# Mutating a minibinder against a TIGR04076 family protein

The binder covered a largely hydrophobic, mostly helical surface of a TIGR04076 family protein, with lysine and arginine side chains along its rim. The binder was a 94-residue miniprotein that reached this surface with its second and third helices and nearby loops.

Target sequence: MEKLIAKVVEIRGKCPVFKLGDKIVIEGPKVILEETDAICTHAFASLLPYIVALRKGLKPYELGLGRGEKAYIQCLDPGPPYTEGGTVIFEITVIRDEAEKSLEGSQGSNQRSRYRSGSS

Starting binder: GSSSSSAADREFNARLNEVFNGEWPEFKKELEAILNEKGFSLSDLGLTEATLKDSFKMALRLLFGGKVPTKEEIKAELDDFKAIAKEMVKAMVS

Here is the predicted structure of the unmutated complex.
Amino acid sequence: MEKLIAKVVEIRGKCPVFKLGDKIVIEGPKVILEETDAICTHAFASLLPYIVALRKGLKPYELGLGRGEKAYIQCLDPGPPYTEGGTVIFEITVIRDEAEKSLEGSQGSNQRSRYRSGSS
Amino acid sequence: GSSSSSAADREFNARLNEVFNGEWPEFKKELEAILNEKGFSLSDLGLTEATLKDSFKMALRLLFGGKVPTKEEIKAELDDFKAIAKEMVKAMVS
Repeated sequence: MEKLIAKVVEIRGKCPVFKLGDKIVIEGPKVILEETDAICTHAFASLLPYIVALRKGLKPYELGLGRGEKAYIQCLDPGPPYTEGGTVIFEITVIRDEAEKSLEGSQGSNQRSRYRSGSS
Repeated sequence: GSSSSSAADREFNARLNEVFNGEWPEFKKELEAILNEKGFSLSDLGLTEATLKDSFKMALRLLFGGKVPTKEEIKAELDDFKAIAKEMVKAMVS
């Protein structure tokens, strides 16, 4: 079971919900409340589809959300000057336990192949 | 071929709408049960059928790319999407 961590790495403007370093932590379909600092509606809307994809093994670069193993997603609030709120940037990492890390050779290629097989 | 792409999009949307619209009444009820326990509603969070369907549609596009998923595949992914959405809503009001 993969652990997905969305960490706030940038805030432009004012966000009433998040501070730098705040996290949303998900294991499987479960939000781990003890490790999650907050979720706001803009973060919900921005993150949900990508949480689904990333936890199933799609790589951020396959989704156009990063250049490596970390994804970067902003919340829907465009921030100043268009709103009085702020734009939050999440850095998303999918973490495996130590045994799963040593299996880097698997790379989840079967899932990527399946997703890349085209229409049917 | 662009016409093939257009036909595929119509088929995708038709399958998506059938599955999602069929399950939405119960999904809405589940979400509102979570929220109402804490005194909130979906509208308090700005969540609607349309916003959740659009989010799920994006999840499917990410997962299947140009492939049109079967109704069975859509249903399986919707089960997962609903589980995560309910957990996130629960966390938002905790």

All structures and binding outcomes here were predicted by computer, not measured. A script chose the mutations, always making them in the running best binder.

## 1. Leu47→Ser + Ala85→Val

The binder's loop residue Leu47 rested on target Phe44, while Ala85 in helix 3 grazed target Phe44 and Leu48. With Leu47→Ser + Ala85→Val, the predicted association seemed to hold, and the starting design stayed.

Ser47 had no steady contact. Val85 packed against both target residues, but binder Ile84 lost target Leu48, so gains and losses may have cancelled.

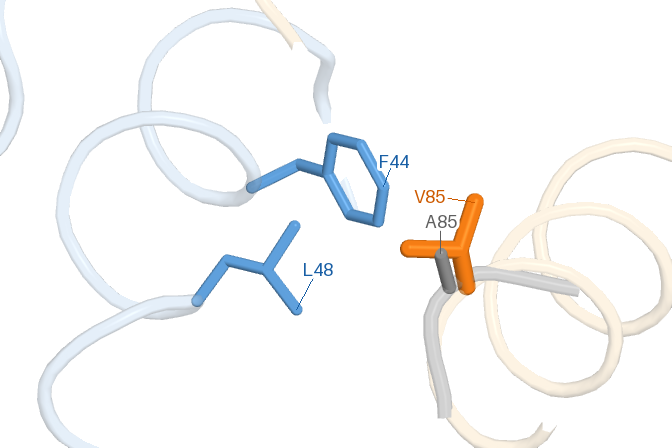
Ala85→Val beside target Phe44 and Leu48, with the old side chain gray, the new one orange and target residues blue. In every panel, a dashed line is a polar contact in that particular model; only those that persist from model to model count as bonds in the text.

## 2. Asp80→Glu + Ala83→Glu

In helix 3, Asp80 formed a salt bridge with target Arg55, and Ala83 brushed target Pro29. The pair left predicted affinity about level and was not kept.

The longer Glu80 bridged to target Lys56 as well as Arg55, and Glu83 leaned on Pro29. Exposed contacts like these may add little, since water competes for charged groups.

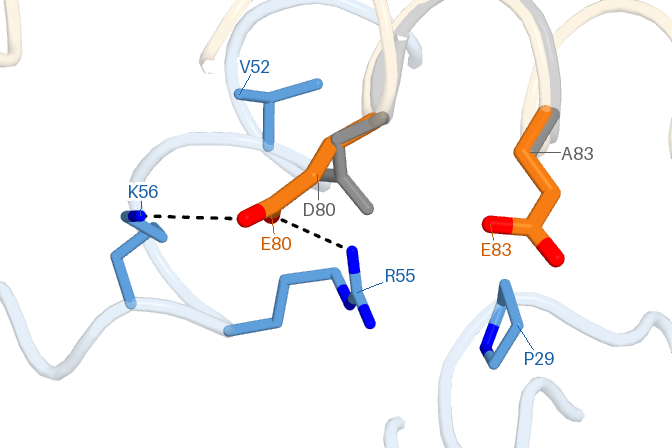
Asp80→Glu and Ala83→Glu with target Pro29, Val52, Arg55 and Lys56.

## 3. Leu62→Arg + Glu87→Trp

Leu62 in helix 2 lay against target Pro49, Tyr50, Ala53 and Leu63. Glu87 touched target Lys30 and Val31 and hydrogen-bonded to the Val31 backbone. Next to the running best, this mutant was predicted to bind worse.

No reliable pose emerged. A charge in a hydrophobic patch and a bulky ring in place of a hydrogen-bond acceptor were both plausible causes.

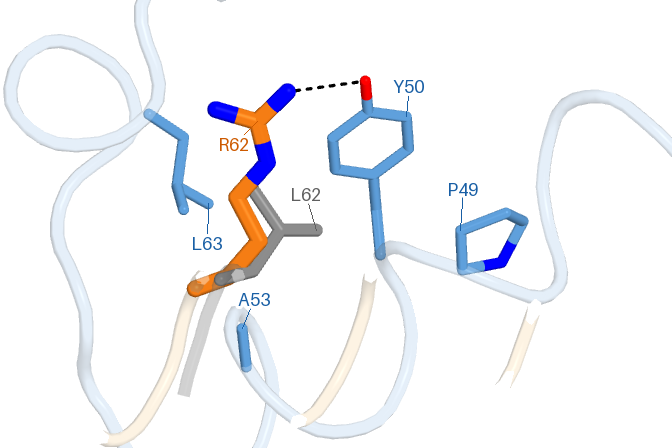
Leu62→Arg with target Pro49, Tyr50, Ala53 and Leu63.

## 4. Glu87→Asp

This mutation shortened the acid that sat against target Lys30 and Val31. Given Glu87→Asp, the model expected improved binding, and the mutant became the running best.

Asp87 kept the same contacts, including the backbone hydrogen bond, so these did not explain the gain. Perhaps the shorter side chain gave up less freedom on binding.

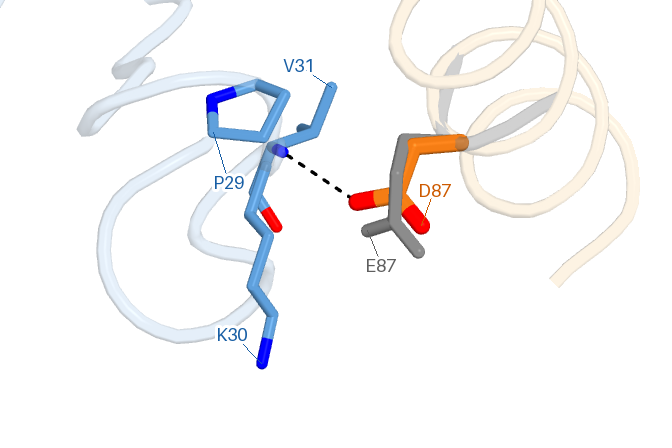
Glu87→Asp with target Pro29, Lys30 and Val31.

## 5. Phe81→Met + Ile84→Leu

On helix 3, Phe81 packed against target Leu48, and Ile84 against target Pro29, Leu48, Ile51 and Arg55. With both replaced, the modelled association seemed to deteriorate.

Met81 only skimmed target Val52, and Leu84 picked up target Ile26 but left Ile51 and Arg55. Binder Met88 and Val89 also lost contacts, though others formed. Shape apparently mattered here as well as hydrophobicity.

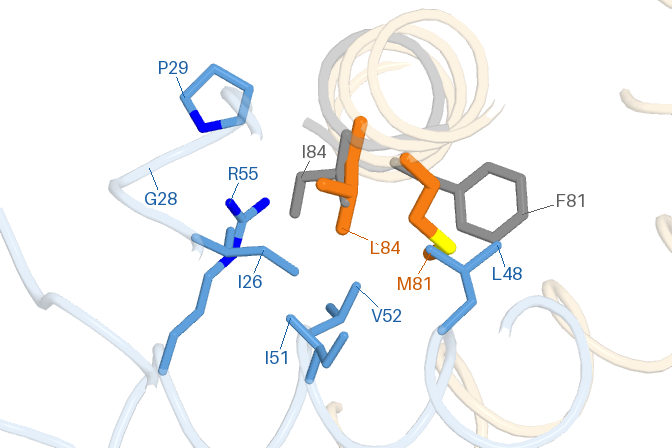
Ile84→Leu and Phe81→Met with target Ile26, Pro29, Leu48, Ile51, Val52 and Arg55.

## 6. Leu63→Trp + Phe81→His

Binder Leu63 contacted target Ala53 and Lys56, and binder Phe81 sat on target Leu48. Through these two mutations, predicted affinity fell.

Trp63 retained only Lys56, and binder Ala59 lost target Val52. His81 still met Leu48, but with a more polar ring. Either extra bulk or extra polarity could have been responsible.

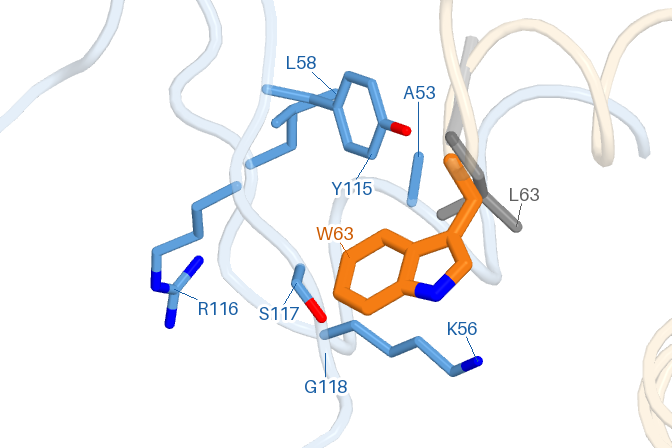
Leu63→Trp with target Ala53, Lys56, Leu58 and Tyr115.

## 7. Leu45→Tyr + Ser55→Gln

Loop residue Leu45 packed on target Thr41, while Ser55 in helix 2 hardly reached target Leu48 and Pro49. Compared with the running best, this variant bound better in the prediction and was carried forward.

Gln55 now lay on Pro49 and binder Met88 gained target Leu48, although Tyr45 only grazed Thr41. Fuller coverage of the target helix may have helped, but neither mutation could be credited alone.

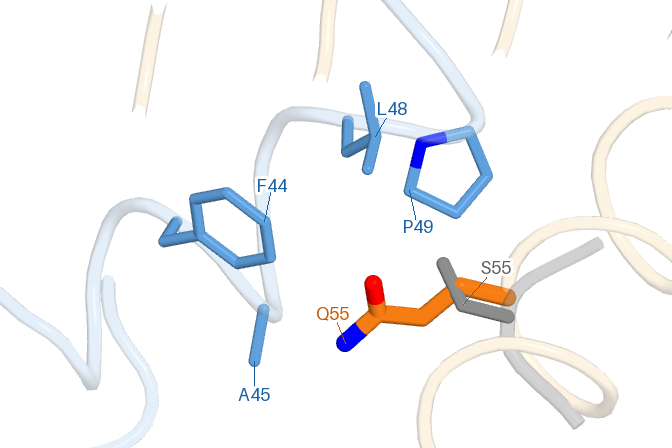
Ser55→Gln with target Phe44, Ala45, Leu48 and Pro49.

## 8. Glu49→Leu + Asp80→Glu

Glu49 in helix 2 had no steady target contact, and Asp80 by now bridged to target Arg55 and Lys56. Given these mutations, the model expected greatly improved binding, and this became the running best.

Leu49 stayed off the target and Glu80 kept both bridges, but the pose shifted. Binder Tyr45, Leu52 and Phe56 gained target Thr41, Ala45 and Val52, respectively, while binder Leu47 and Met58 lost contacts. The new seating probably mattered. Asp80→Glu had brought no gain in mutant 2, which hinted at a role for Leu49 without isolating it.

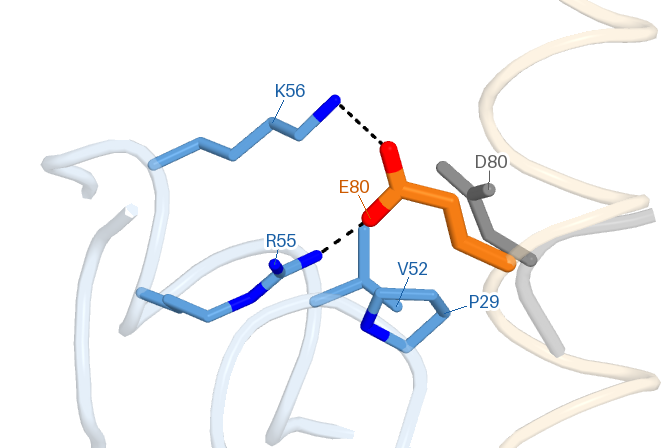
Asp80→Glu with target Pro29, Val52, Arg55 and Lys56.

## 9. Glu80→Val + Val93→Ser

Glu80 paired with target Arg55 and Lys56, and Val93 made a backbone-to-backbone hydrogen bond with target Ile39. With both mutations, the computed association seemed to hold, so the running best stood.

Val80 only brushed target Val52 and Arg55, and Ser93 scarcely met Ile39. The salt bridges and that hydrogen bond thus looked dispensable in this combination.

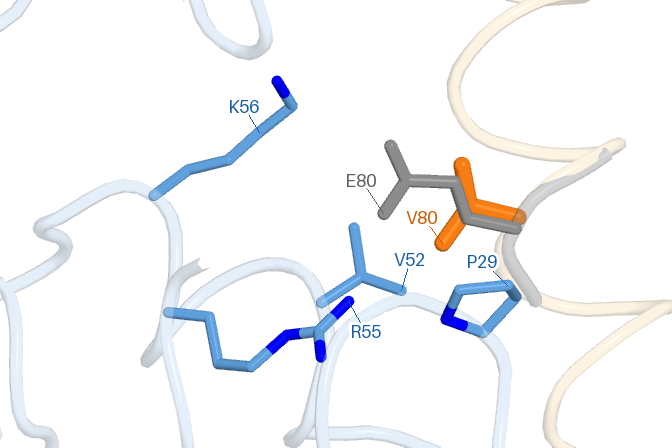
Glu80→Val with target Pro29, Val52, Arg55 and Lys56.

## 10. Phe40→Tyr + Glu80→Ser

Loop residue Phe40 lightly touched target Thr41, and Glu80 held its salt bridges. With the binder modified at both sites, predicted affinity fell sharply.

Tyr40 had no steady contact, and Ser80 just grazed target Pro29 and Arg55. The pose moved, undoing the contacts gained in mutant 8. Since mutant 9 had tolerated losing the bridges, the altered seating was the likelier cause, whichever mutation prompted it.

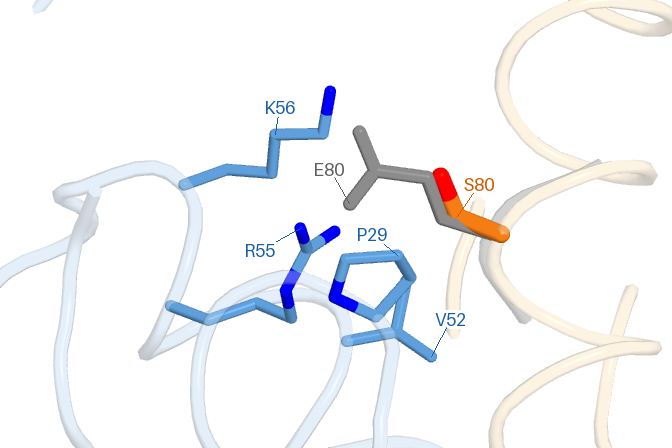
Glu80→Ser with target Pro29, Val52, Arg55 and Lys56.

## 11. Leu52→Pro + Ala85→Leu

Leu52 in helix 2 covered target Phe44, Ala45 and Pro49, and Ala85 touched target Leu48. Next to the running best, this mutant was predicted to bind far worse.

Pro52 lost its hold, Leu85 met Phe44 instead, and the binder shifted. Proline may have distorted the helix, or the larger Leu85 may have crowded the interface.

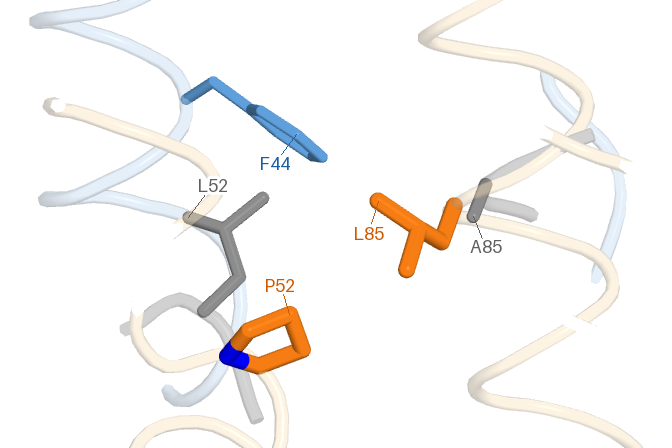
Leu52→Pro and Ala85→Leu near target Phe44, with the old binder laid onto the new pose.

## 12. Phe64→Trp + Phe81→Val

Phe64 in helix 2 barely reached target Ser113, and Phe81 rested on target Leu48. Given this pair, the model expected much diminished binding.

Trp64 made no steady contact. Val81 touched Leu48 and target Val52, but the pose shifted and binder Phe56 lost Val52. Every mutant replacing Phe81 had fared worse, suggesting that its ring supported the packing, though each carried a second mutation.

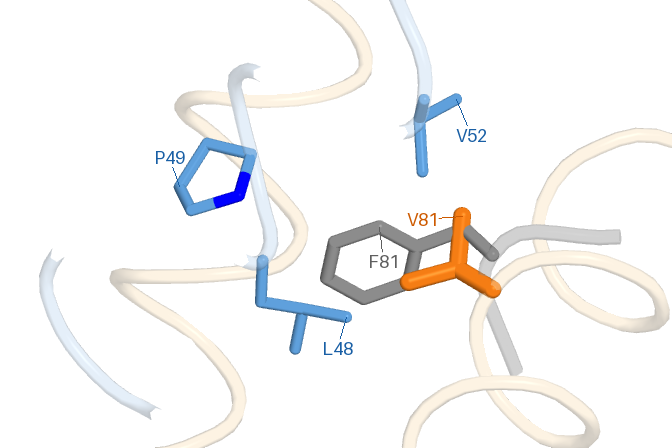
Phe81→Val with target Leu48, Pro49 and Val52.

## 13. Leu47→Val

In the running best, Leu47 packed on target Ala45. With Leu47→Val, the predicted association seemed to deteriorate severely.

Val47 merely grazed target Phe44. The binder shifted, and its Leu52, Phe56 and Leu62 lost target Ala45, Val52 and Leu58, respectively. Leucine's reach probably supported this particular pose, since serine had been tolerated in the earlier one, alongside Ala85→Val.

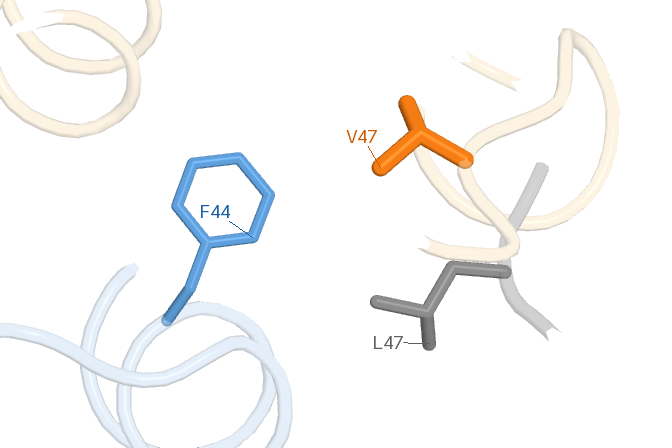
Leu47→Val near target Phe44, with the old binder laid onto the new pose.

## 14. Ser43→Ala + Leu63→Ile

Loop residue Ser43 had no steady target contact, while binder Leu63 met target Ala53, Lys56 and Leu58. Through these mutations, computed affinity dropped steeply.

Ala43 stayed clear of the target, Ile63 traded Leu58 for target Val52, and binder Met88 exchanged target Leu48 for Val31. These modest changes did not readily explain so large a loss. Serine may have helped shape the loop, or isoleucine may have suited the helix less.

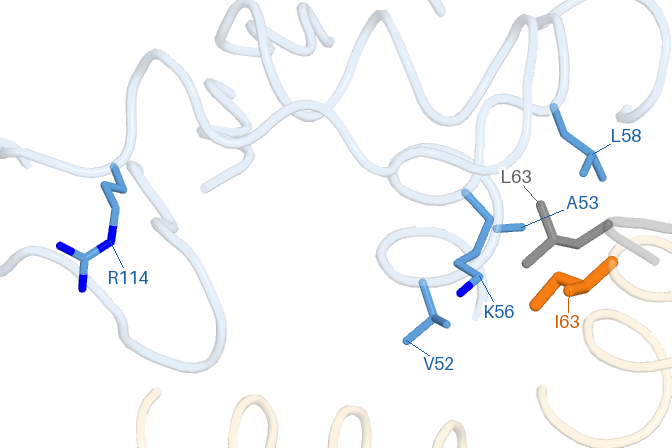
Leu63→Ile with target Val52, Ala53, Lys56, Leu58 and Arg114.

## 15. Tyr45→Leu

Tyr45 lay against target Thr41 and His42, and this mutation restored the starting residue. Compared with the running best, the variant was predicted to bind far worse.

Leu45 kept only Thr41, and the pose shifted, costing the same helix 2 contacts as in mutant 13. This single change showed that tyrosine mattered in this background, perhaps because its ring spanned both target residues.

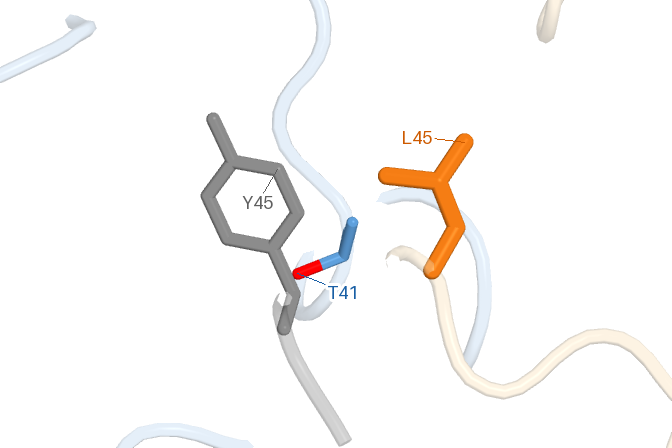
Tyr45→Leu near target Thr41, with the old binder laid onto the new pose.

## 16. Phe56→Tyr

Phe56 in helix 2 packed on target Pro49 and Val52. Given Phe56→Tyr, the model expected diminished binding.

Tyr56 held neither contact, binder Leu63 left target Leu58, and binder Val93 lost its backbone hydrogen bond. The added hydroxyl was probably hard to accommodate against nonpolar neighbors.

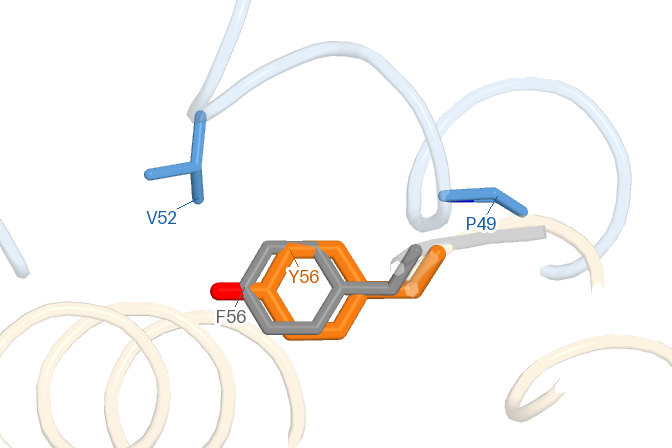
Phe56→Tyr with target Pro49 and Val52.

## 17. Met88→Tyr

Met88 in helix 3 nestled among target Ile39, Phe44, Leu48 and Ile51. With Met88→Tyr, the modelled association seemed to weaken greatly.

Tyr88 hydrogen-bonded to the backbone of target Cys40 and Phe44 and reached target Val31, but gave up Leu48 and Ile51 as the pose shifted. The new bonds apparently could not replace the fit of flexible methionine.

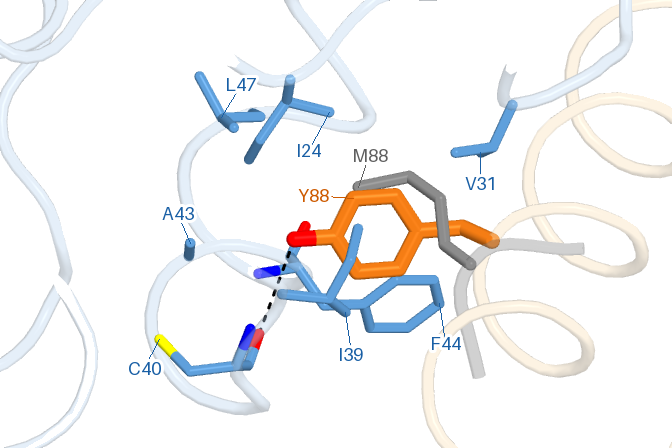
Met88→Tyr with target Val31, Ile39, Cys40 and Phe44.

## 18. Ala59→Ile + Ala85→Ile

Ala59 in helix 2 lightly touched target Pro49, Tyr50, Ala53, Leu58 and Leu63, and Ala85 packed on target Leu48. With both enlarged, predicted affinity fell sharply.

The model found no dependable pose. One or both sites probably lacked room for isoleucine, although position 85 had accepted valine in the earlier pose.

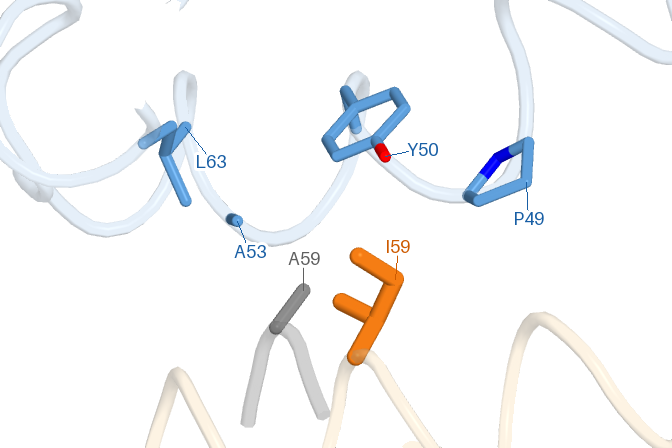
Ala59→Ile with target Pro49, Tyr50, Ala53 and Leu63.

## The overall best and what the predictions favor

Mutant 8 was the overall best, carrying Leu45→Tyr + Glu49→Leu + Ser55→Gln + Asp80→Glu + Glu87→Asp. It was predicted to bind far better than the starting design, with a confidently modelled interface.

Final binder: GSSSSSAADREFNARLNEVFNGEWPEFKKELEAILNEKGFSLSDYGLTLATLKDQFKMALRLLFGGKVPTKEEIKAELDEFKAIAKDMVKAMVS

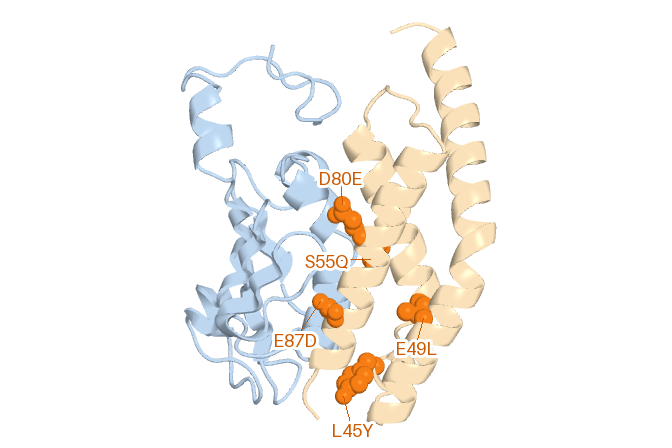
The final complex, with the target pale blue, the binder pale orange and side chains that differ from the start as orange spheres.

The predictions favored closely fitted nonpolar side chains over target Phe44, Leu48, Pro49, Ile51 and Val52. In the binder, these were Leu52, Phe56, Phe81, Ile84 and Met88, with Val89 and Met92 also covering Phe44 and with Leu62 and Leu63 meeting target Leu58. Single mutations gave the firmest support for Phe56, Met88 and the loop residues Tyr45 and Leu47.

At the rim, they favored a short acid at binder position 87, hydrogen-bonded to the backbone of target Val31. Gln55, Leu49 and Glu80 arrived in improved pairs, so their separate worth remained uncertain, and Glu80's salt bridges appeared optional.

They argued against tyrosine at binder positions 56 and 88, valine at 47 and leucine at 45. On weaker evidence from paired mutations, they also disfavored a charge at 62, proline at 52, replacing Phe81 and bulky side chains at 59 and 85. Above all, they favored keeping helix 2 seated on target Ala45, Val52 and Leu58, since most large losses came with a shift away from that pose.